The starting design is a 119-residue nanobody that sits on its target, an archaeal succinylglutamate desuccinylase/aspartoacylase catalytic domain-containing protein, mainly through its CDR3 loop. Every structure and every verdict on binding here comes from computation, not experiment.

Target sequence: MRVEKRGDGDPEFTVIGSLHGDEPAGKNAIETVLGEGLEFERPVQFIVANEKALEKDVRFTECDPNRSFPGDSESKCYEERLAAEIMEQIEGTKVLDLHTTHSYPQPFATFSNLNDTTRDLMRSTGVKEAVYFPDGIGALNEQANAVVVETGYQKTEQAEANAVGVIRNFLADQGVIDGEFERSDPSIFKRFDTVEGDWEFTAENFKKVRAGESFAERGGEKLVAKEDFYPVLMSTEGYNGQLGFKAKKIEELTG

Starting design: DVQLVESGGGLVQAGGSLRLSCAASGFTLSDFTMYWGRQAPGKGREWVSGIYYDDGNTYYADSVKGRFTISRDNAKNTLYLQMNNLKPEDTALYYCARESQVADFPDYWGQGTQVTVSS

Predicted complex (target, then binder):
């Protein structure tokens, strides 16, 4: 991994990019932010995580790092050793982890621990939606009080531009840099079902689908909701054999 | 309907062996990364073992490495956990889980099968 420190003292904040090597938006956004000549009022570190996988343009080289946390420094798997290095490096910091997705073009958060720290982190990113995954397996955001932001479609300029905006919003809100920021109060969603099959998605993620409405189709066949739900991470051709999730809003937004 | 049904648990003496089965229905098991987890009384859930769908690589928690073996039989759509040299601390409810391809999290769980290891 590559670590870039800014500001005086031990880091209070960490921004991670490219834990997966086929998700370069985080790495590129970190490089953009570091190239802007910003004054850092509080100590922060930036981590470009999986450099070997980035070089090969692959998700991971030997095992998935986001199933390897908290890591093992003596593992035969490179990414398990990398996860151990990351855990040591990020100790005691507030962590923002940048990813990209196949299902949504705008930033949204994912997280595994629902508490005051992760709520504050989500609000600092300016995202409008968040997805709660409490049952992660070896994920960074399970092992630490971290928030993942999915910044847009994988390998797009928009995902990279979104990532720059999320980093700046986070750092400005946390008083690390001077600048404008927007605190948000995101809607929080939790999956209750998975939609199986190769469907064409015809609704919108994070917008309620009502019982009786069609939300997907395949040839002449329409898939009709049997109950109210929110589509989450649904994508035409984004995932093999699965359309995405049905979710409930577990926290209501109040204007 | 996606279902995961565990079997093969029971009472066994320390040093003994058991083989757990997880029968999958409503999906093709080999298309998904699959896991075994366990929950001992009064403790949180612990991940025990996994098998990746794409290359069949296996994962083991340090506490079971060398003693447990995960495998699958695609013709039977069934996941297995061979547990050897069992210890009293292996006593738990054992369950299998399917990882979603949409996100890096389990989307379906079995109800579990109880393993009890007497000293």
């Amino acid at each position: 991994m590559r670590v870039e420190k800014r500001g005086d003292g031990d880091p209070e904040f960490t921004v991670i990019g490219s834990l997966h090597g086929d998700e370069p938006a985080g790495k590129n956004a970190i490089e953009t932010v570091l190239g802007e000549g910003l004054e850092f009022e509080r100590p922060v570190q930036f981590i470009v995580a999986n450099e070997k996988a980035l070089e090969k343009d692959v998700r991971f080289t030997e095992c998935d790092p986001n199933r390897s946390f908290p890591g093992d420094s003596e593992s035969k798997c490179y990414e398990e050793r990398l996860a151990a290095e990351i855990m040591e490096q990020i100790e005691g910091t507030k962590v923002l982890d940048l990813h990209t997705t196949h299902s949504y073009p705008q930033p949204f958060a994912t997280f595994s621990n629902l508490n005051d720290t992760t709520r504050d982190l989500m609000r600092s990113t300016g995202v409008k939606e968040a997805v709660y995954f409490p049952d992660g397996i070896g994920a960074l955001n399970e092992q630490a009080n971290a928030v993942v932001v999915e910044t847009g479609y994988q390998k797009t300029e928009q995902a990279e531009a979104n990532a720059v905006g999320v980093i700046r919003n986070f750092l400005a809100d946390q008083g690390v840099i001077d600048g404008e920021f927007e605190r948000s109060d995101p809607s929080i969603f939790k999956r209750f079902d998975t939609v199986e099959g190769d469907w064409e998605f015809t609704a919108e993620n994070f917008k309620k689908v009502r019982a009786g409405e069609s939300f997907a189709e395949r040839g002449g066949e329409k898939l009709v909701a049997k109950e109210d739900f929110y589509p989450v991470l649904m994508s035409t051709e984004g995932y093999n054999g699965q359309l995405g999730f049905k979710a409930k809003k577990i926290e209501e937004l109040t204007g | 309907d996606v279902q995961l049904v565990e079997s093969g648990g029971g009472l066994v003496q320390a040093g003994g062996s058991l083989r757990l089965s997880c029968a999958a229905s409503g999906f093709t098991l080999s298309d998904f990364t699959m896991y075994w987890g366990r929950q001992a009384p009064g403790k949180g859930r612990e991940w025990v073992s996994g098998i990746y769908y794409d290359d069949g690589n296996t994962y083991y928690a340090d506490s079971v490495k060398g003693r447990f073996t995960i495998s699958r039989d695609n013709a039977k759509n069934t996941l297995y956990l061979q547990m050897n040299n069992l210890k009293p601390e292996d006593t738990a409810l054992y369950y299998c889980a399917r990882e979603s391809q949409v996100a890096d999290f389990p989307d379906y769980w079995g109800q579990g099968t109880q393993v009890t290891v007497s000293s």

Residues are numbered sequentially along each chain, not by an antibody scheme. The binder's Val102, Ala103 and Phe105 cover a largely hydrophobic patch that includes target Phe133, Leu233, Tyr239 and Phe245. Binder Glu99 and Asp104 form salt bridges with target Arg67, and binder Arg98 pairs with target Glu196. Each mutant is made from, and compared with, the working design, meaning the best one so far.

## P106I

Is P106I likely to make the binder stickier toward the target? No, predicted binding is about unchanged. In CDR3, Pro106 rests against target Asp135, whereas isoleucine meets target Ile137. Binder Phe105 gains contact with target Arg191, but binder Tyr108 loses its hydrogen bond to target Asp193. Gains and losses appear to cancel, and proline stays.

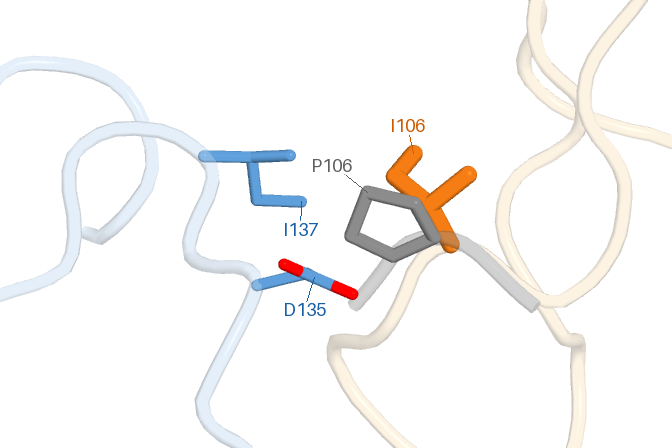
P106I beside target Asp135 and Ile137, with the old side chain gray, the new one orange and target residues blue. In every panel, a dashed line is a polar contact in that particular model; the text follows the consensus of the predictions, so the two can differ.

## S100A

True or false: S100A weakens binding? False; predicted binding barely shifts. Ser100 in CDR3 hydrogen-bonds to target Gln242 and lies against target Phe245. Alanine, lacking the hydroxyl, keeps only the Phe245 contact, which suggests that the hydrogen bond adds little. The working design keeps serine.

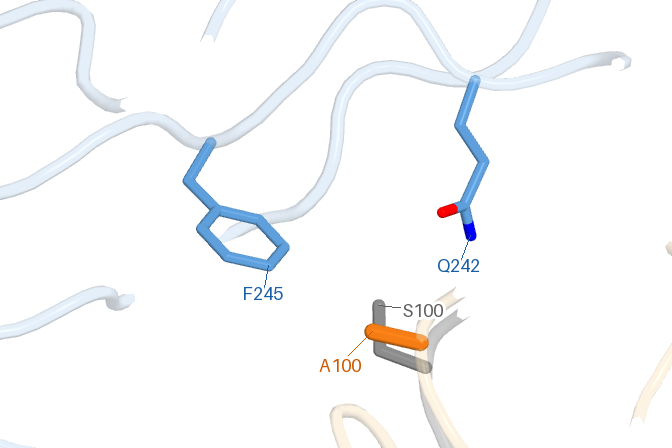
S100A with target Gln242 and Phe245.

## F32Y and F105Y

Tighter or looser binding after F32Y with F105Y? Tighter, by prediction, and this mutant becomes the working design. Each replacement adds a hydroxyl to an aromatic ring. In CDR1, Tyr32 touches target Gln242 just as phenylalanine does. In CDR3, Tyr105 keeps target Phe133 and trades Gly136 for Pro134, Asp135 and Arg191. Tyrosine may suit this partly polar rim, but neither replacement can be credited alone.

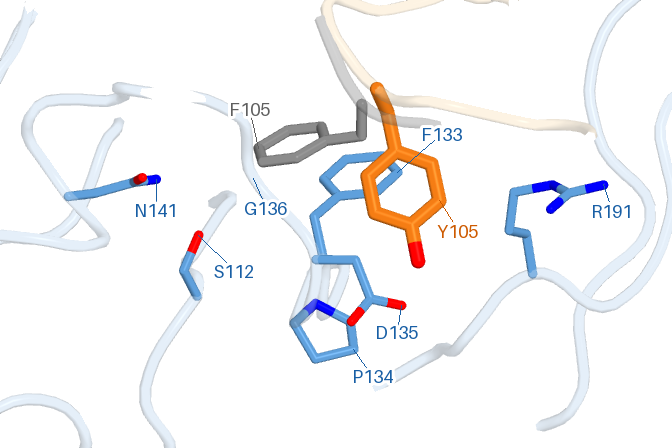
F105Y among target residues including Phe133, Pro134, Asp135 and Arg191.

## R98S

Is R98S likely to make the binder stickier? No, it is predicted to be far less sticky. Arg98, at the base of CDR3, forms a salt bridge with target Glu196. Serine is short and uncharged, and the mutant cannot be placed reliably on the target. The charge pair probably helps anchor the loop, and arginine is retained.

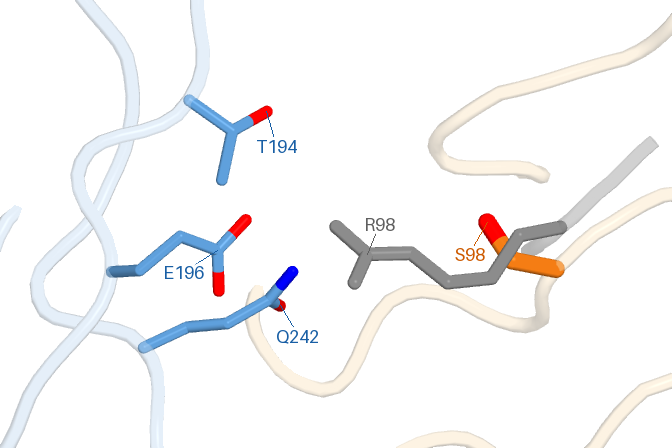
R98S near target Thr194, Glu196 and Gln242.

## S100E and D107N

True or false: S100E with D107N makes a weaker binder? True, modelled binding is far weaker. In the working design, Ser100 contacts target Gln242 and Phe245, while Asp107, also in CDR3, hydrogen-bonds to target Thr194 and Gln242. The mutant finds no convincing binding position and is dropped. Glutamate may crowd a small site, or asparagine may be a poor substitute for a carboxylate; the effects cannot be separated here.

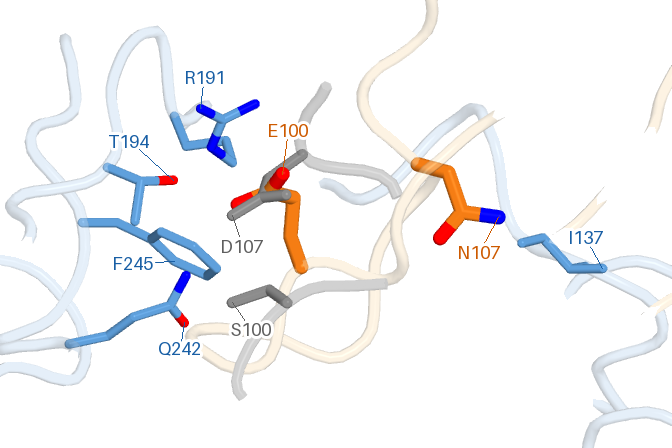
S100E and D107N laid onto the earlier design's pose, with target Ile137, Arg191, Thr194, Gln242 and Phe245.

## Y108R

Tighter or looser after Y108R? Predicted binding is tighter, and Arg108 joins the working design. Tyr108, at the end of CDR3, only grazes target Asp193, Thr194 and Glu196. Arginine forms salt bridges with Asp193 and Glu196 and a hydrogen bond to the Thr194 backbone. A positive charge seems to suit this acidic strand despite target Arg191 nearby. Meanwhile, binder Tyr105 exchanges target Asp135 and Arg191 for Gly136.

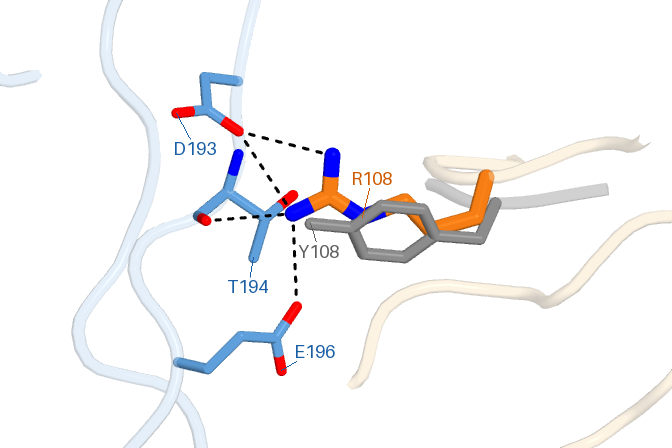
Y108R with target Asp193, Thr194 and Glu196.

## Y35Q

Is Y35Q likely to make the binder stickier? No, it is expected to be less sticky, so tyrosine remains. Tyr35 in CDR1 hydrogen-bonds to target Arg67 and leans on target Ile137, while glutamine scarcely reaches either. Elsewhere, binder Tyr52 meets target Phe60, and a backbone hydrogen bond to target Arg191 passes from binder Asp107 to Pro106. These adjustments apparently do not make up for tyrosine's reach and broad ring.

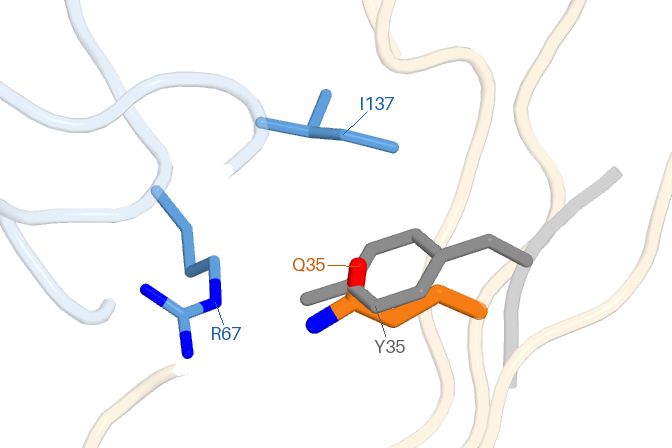
Y35Q with target Arg67 and Ile137.

## D55R

True or false: D55R weakens binding? False; computed binding hardly moves. Asp55 in CDR2 just brushes target Glu62, and the longer arginine hydrogen-bonds to the backbone of target Thr61. At the edge of an interface, where water competes, such a bond may be worth little. The replacement is not kept.

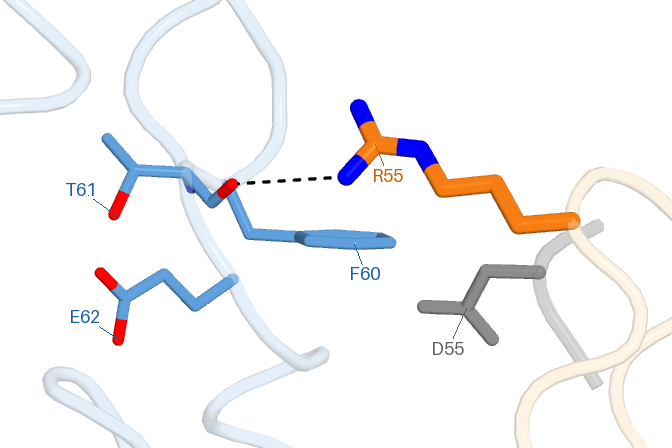
D55R beside target Phe60, Thr61 and Glu62.

## D107S

Tighter or looser after D107S? Far looser, according to the prediction. Binder Asp107 lies against target Thr194, hydrogen-bonds to it and to Gln242, and bonds through its backbone to target Arg191. Serine removes a negative charge near target Glu196, which might seem helpful, yet no dependable complex emerges. It may be too short to maintain the network, and aspartate stays.

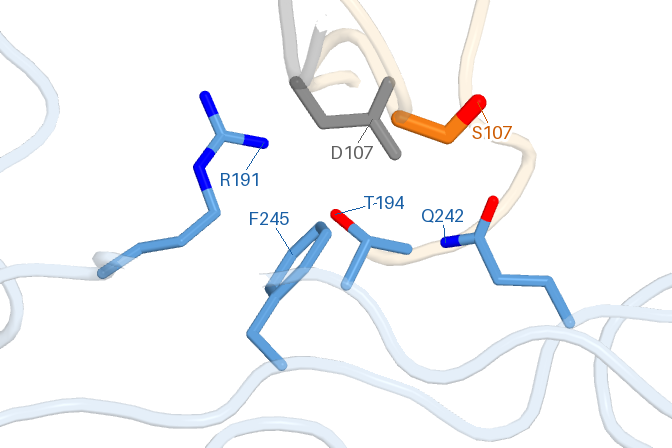
D107S with target Arg191, Thr194, Gln242 and Phe245.

## D55N

Is D55N likely to make the binder stickier? No, predicted binding is much the same. Like aspartate, Asn55 only skims the surface, here at target Phe60 and Glu62, although binder Tyr32 picks up contact with target Gln242. Neither removing nor reversing the charge matters much, so this position looks peripheral. The working design is unchanged.

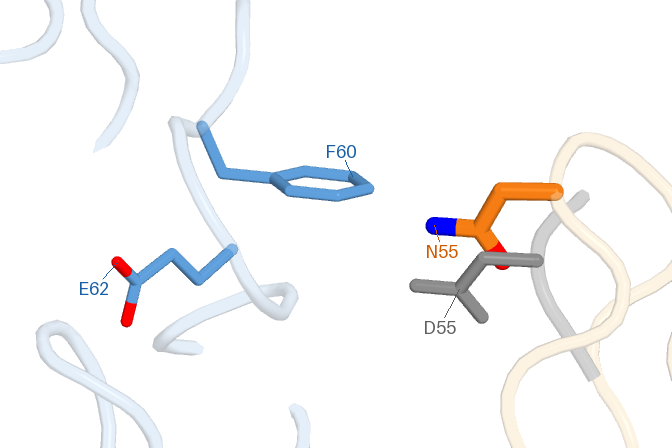
D55N beside target Phe60 and Glu62.

## D104T and D107L

True or false: D104T with D107L makes a weaker binder? True, it is predicted to be far weaker and is discarded. Asp104 in CDR3 forms salt bridges with target Arg59 and Arg67, which threonine cannot do. Leucine likewise cannot supply the side-chain hydrogen bonds of binder Asp107. The mutant's placement is too uncertain to show new contacts, and either replacement, or both, could be responsible.

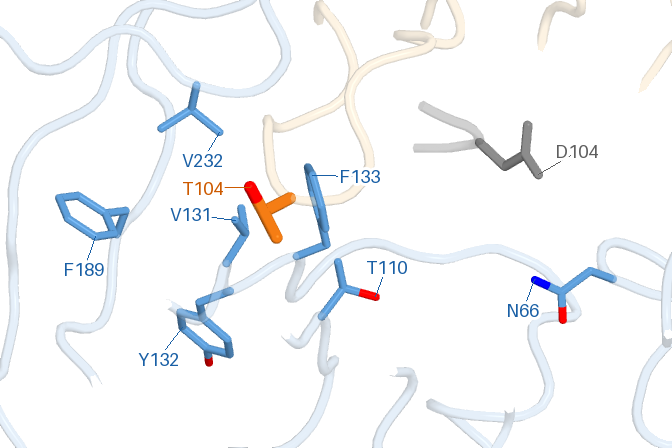
D104T laid onto the earlier design's pose, with target residues including Asn66, Thr110 and Phe133.

## D107Q

Tighter or looser after D107Q? Much looser in the model, so Asp107 remains. Glutamine can form hydrogen bonds, but it is longer than aspartate and neutral, and the mutant settles into no trustworthy arrangement. Polarity alone appears insufficient to preserve the links to target Thr194 and Gln242.

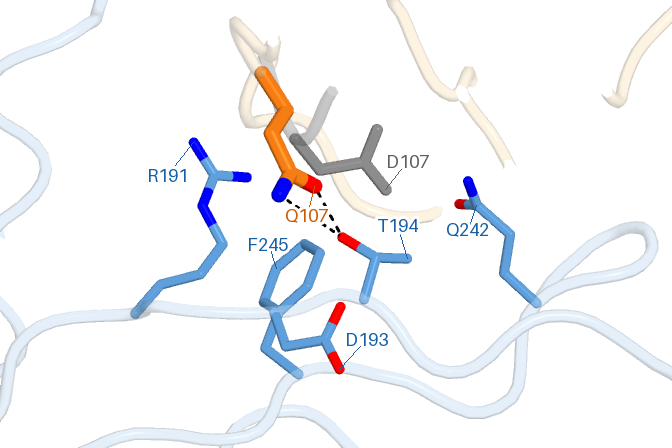
D107Q with target Arg191, Asp193, Thr194, Gln242 and Phe245.

## D107H

Is D107H likely to make the binder stickier? No, it is expected to be far less sticky and is set aside. Histidine puts a bulky ring where aspartate bonds to target Thr194 and Gln242, and again the binding position is unresolved. Together with serine and glutamine, this suggests that the site needs aspartate's particular combination of length and carboxylate.

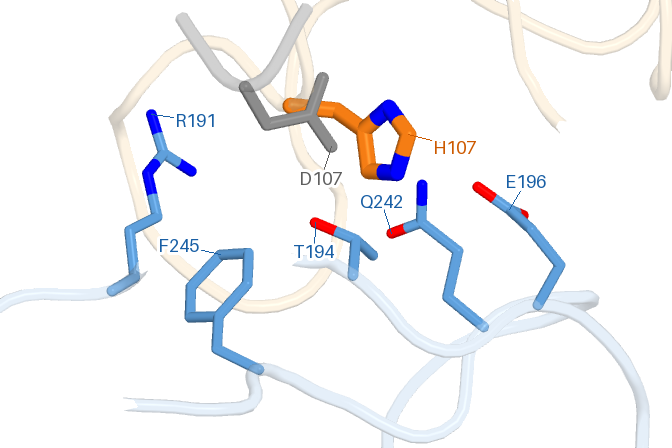
D107H with target Arg191, Thr194, Glu196, Gln242 and Phe245.

## P106F

True or false: P106F weakens binding? False, predicted binding is stronger, and Phe106 enters the working design. Proline touches target Asp135 and Ile137, whereas phenylalanine lies against target Arg67, and the binder shifts its seat. In its framework, Trp47 now meets target Arg67 and Arg45 meets target Ile137, while binder Tyr32 gains contact with target Gln242. Binder Tyr35, Gln101 and Asp104 lose packing against target Ile137, Gln242 and Arg67, respectively.

An aromatic face can interact favorably with arginine's positive charge, which may explain why phenylalanine helps where isoleucine, in an earlier background, does not. The shift itself may also contribute.

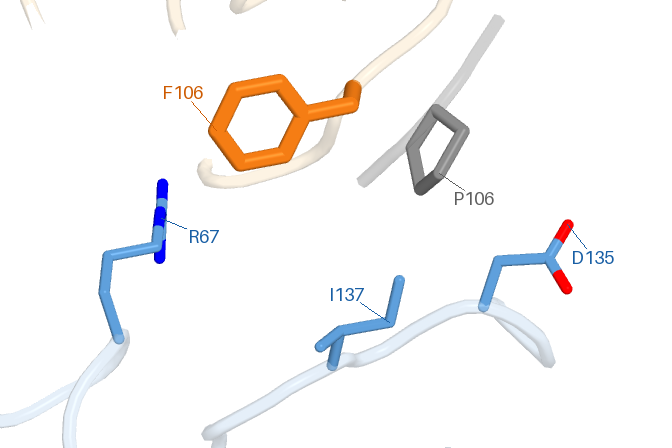
P106F with target Arg67, Asp135 and Ile137.

## A103W

Tighter or looser after A103W? Far looser, by prediction, and alanine is kept. Ala103 in CDR3 nestles against target Phe133 and Phe245. Tryptophan retains these and reaches target Thr110, Glu150 and Leu233. However, hydrogen bonds vanish between binder Trp47 and the target Ile137 backbone, and between binder Tyr59 and target Glu80. Binder Gln101 also trades packing against target Tyr239 for Gln242. The large ring may wedge the partners out of alignment, so more local contact need not mean a better fit.

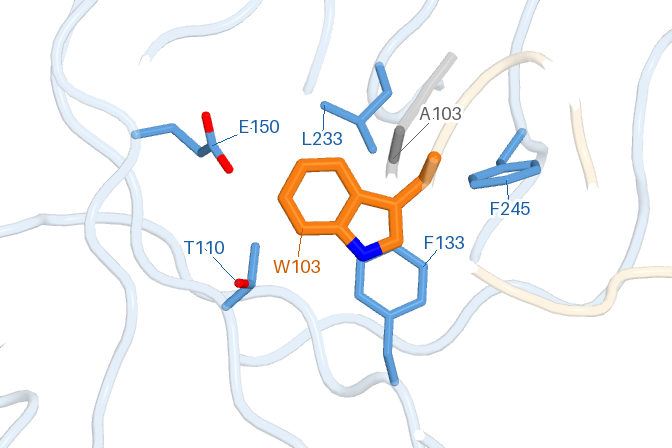
A103W among target Thr110, Phe133, Glu150, Leu233 and Phe245.

## Y105P and R108Y

Are Y105P and R108Y together likely to make the binder stickier? No, it is modelled as far less sticky, and neither is adopted. Pro105 keeps target Phe133 but loses Arg191. Tyr108 hydrogen-bonds to target Asp193 and touches Thr194, but gives up arginine's salt bridges. Binder Trp47 and Tyr59 also lose contacts, while Asp107 and Trp109 gain some. The Y108R result suggests that losing arginine explains part of the drop, and proline may also strain the loop.

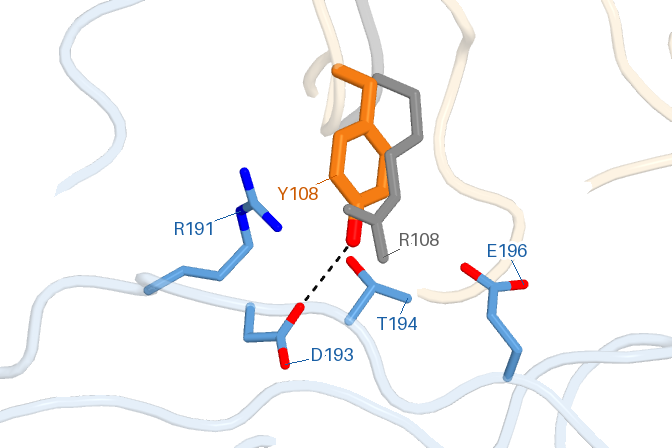
R108Y with target Arg191, Asp193, Thr194 and Glu196.

## What the target favors

The best design overall carries F32Y, F105Y, P106F and Y108R. It is predicted to bind far better than the starting design, with a confidently modelled interface.

Final design: DVQLVESGGGLVQAGGSLRLSCAASGFTLSDYTMYWGRQAPGKGREWVSGIYYDDGNTYYADSVKGRFTISRDNAKNTLYLQMNNLKPEDTALYYCARESQVADYFDRWGQGTQVTVSS

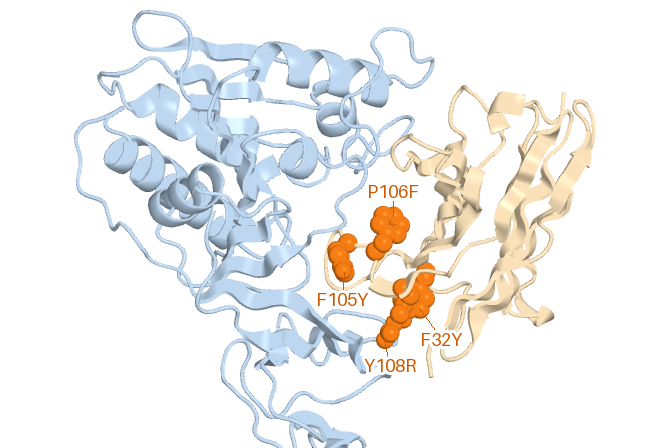
The whole final complex, with the target pale blue, the binder pale orange and side chains that differ from the start as orange spheres.

The predictions favor a CDR3 with a hydrophobic center and well-matched charges around it. Binder Val102 and a small Ala103 fit the patch around target Phe245. Aromatic rings at binder positions 105 and 106 meet target Phe133 and Arg67, respectively, although Tyr105's benefit is seen only together with Tyr32. Arginines at binder positions 98 and 108 face the acidic strand bearing target Asp193 and Glu196. Binder Glu99 and Asp104 pair with target Arg67, though neither is tested alone. Aspartate is strongly preferred at binder position 107, and tyrosine does better than glutamine at 35.

Binder position 55 tolerates changes of charge, and position 100 accepts alanine. The predictions argue against replacing the binder's Asp107, removing the positive charge at 98 or 108, or forcing a bulky ring into position 103.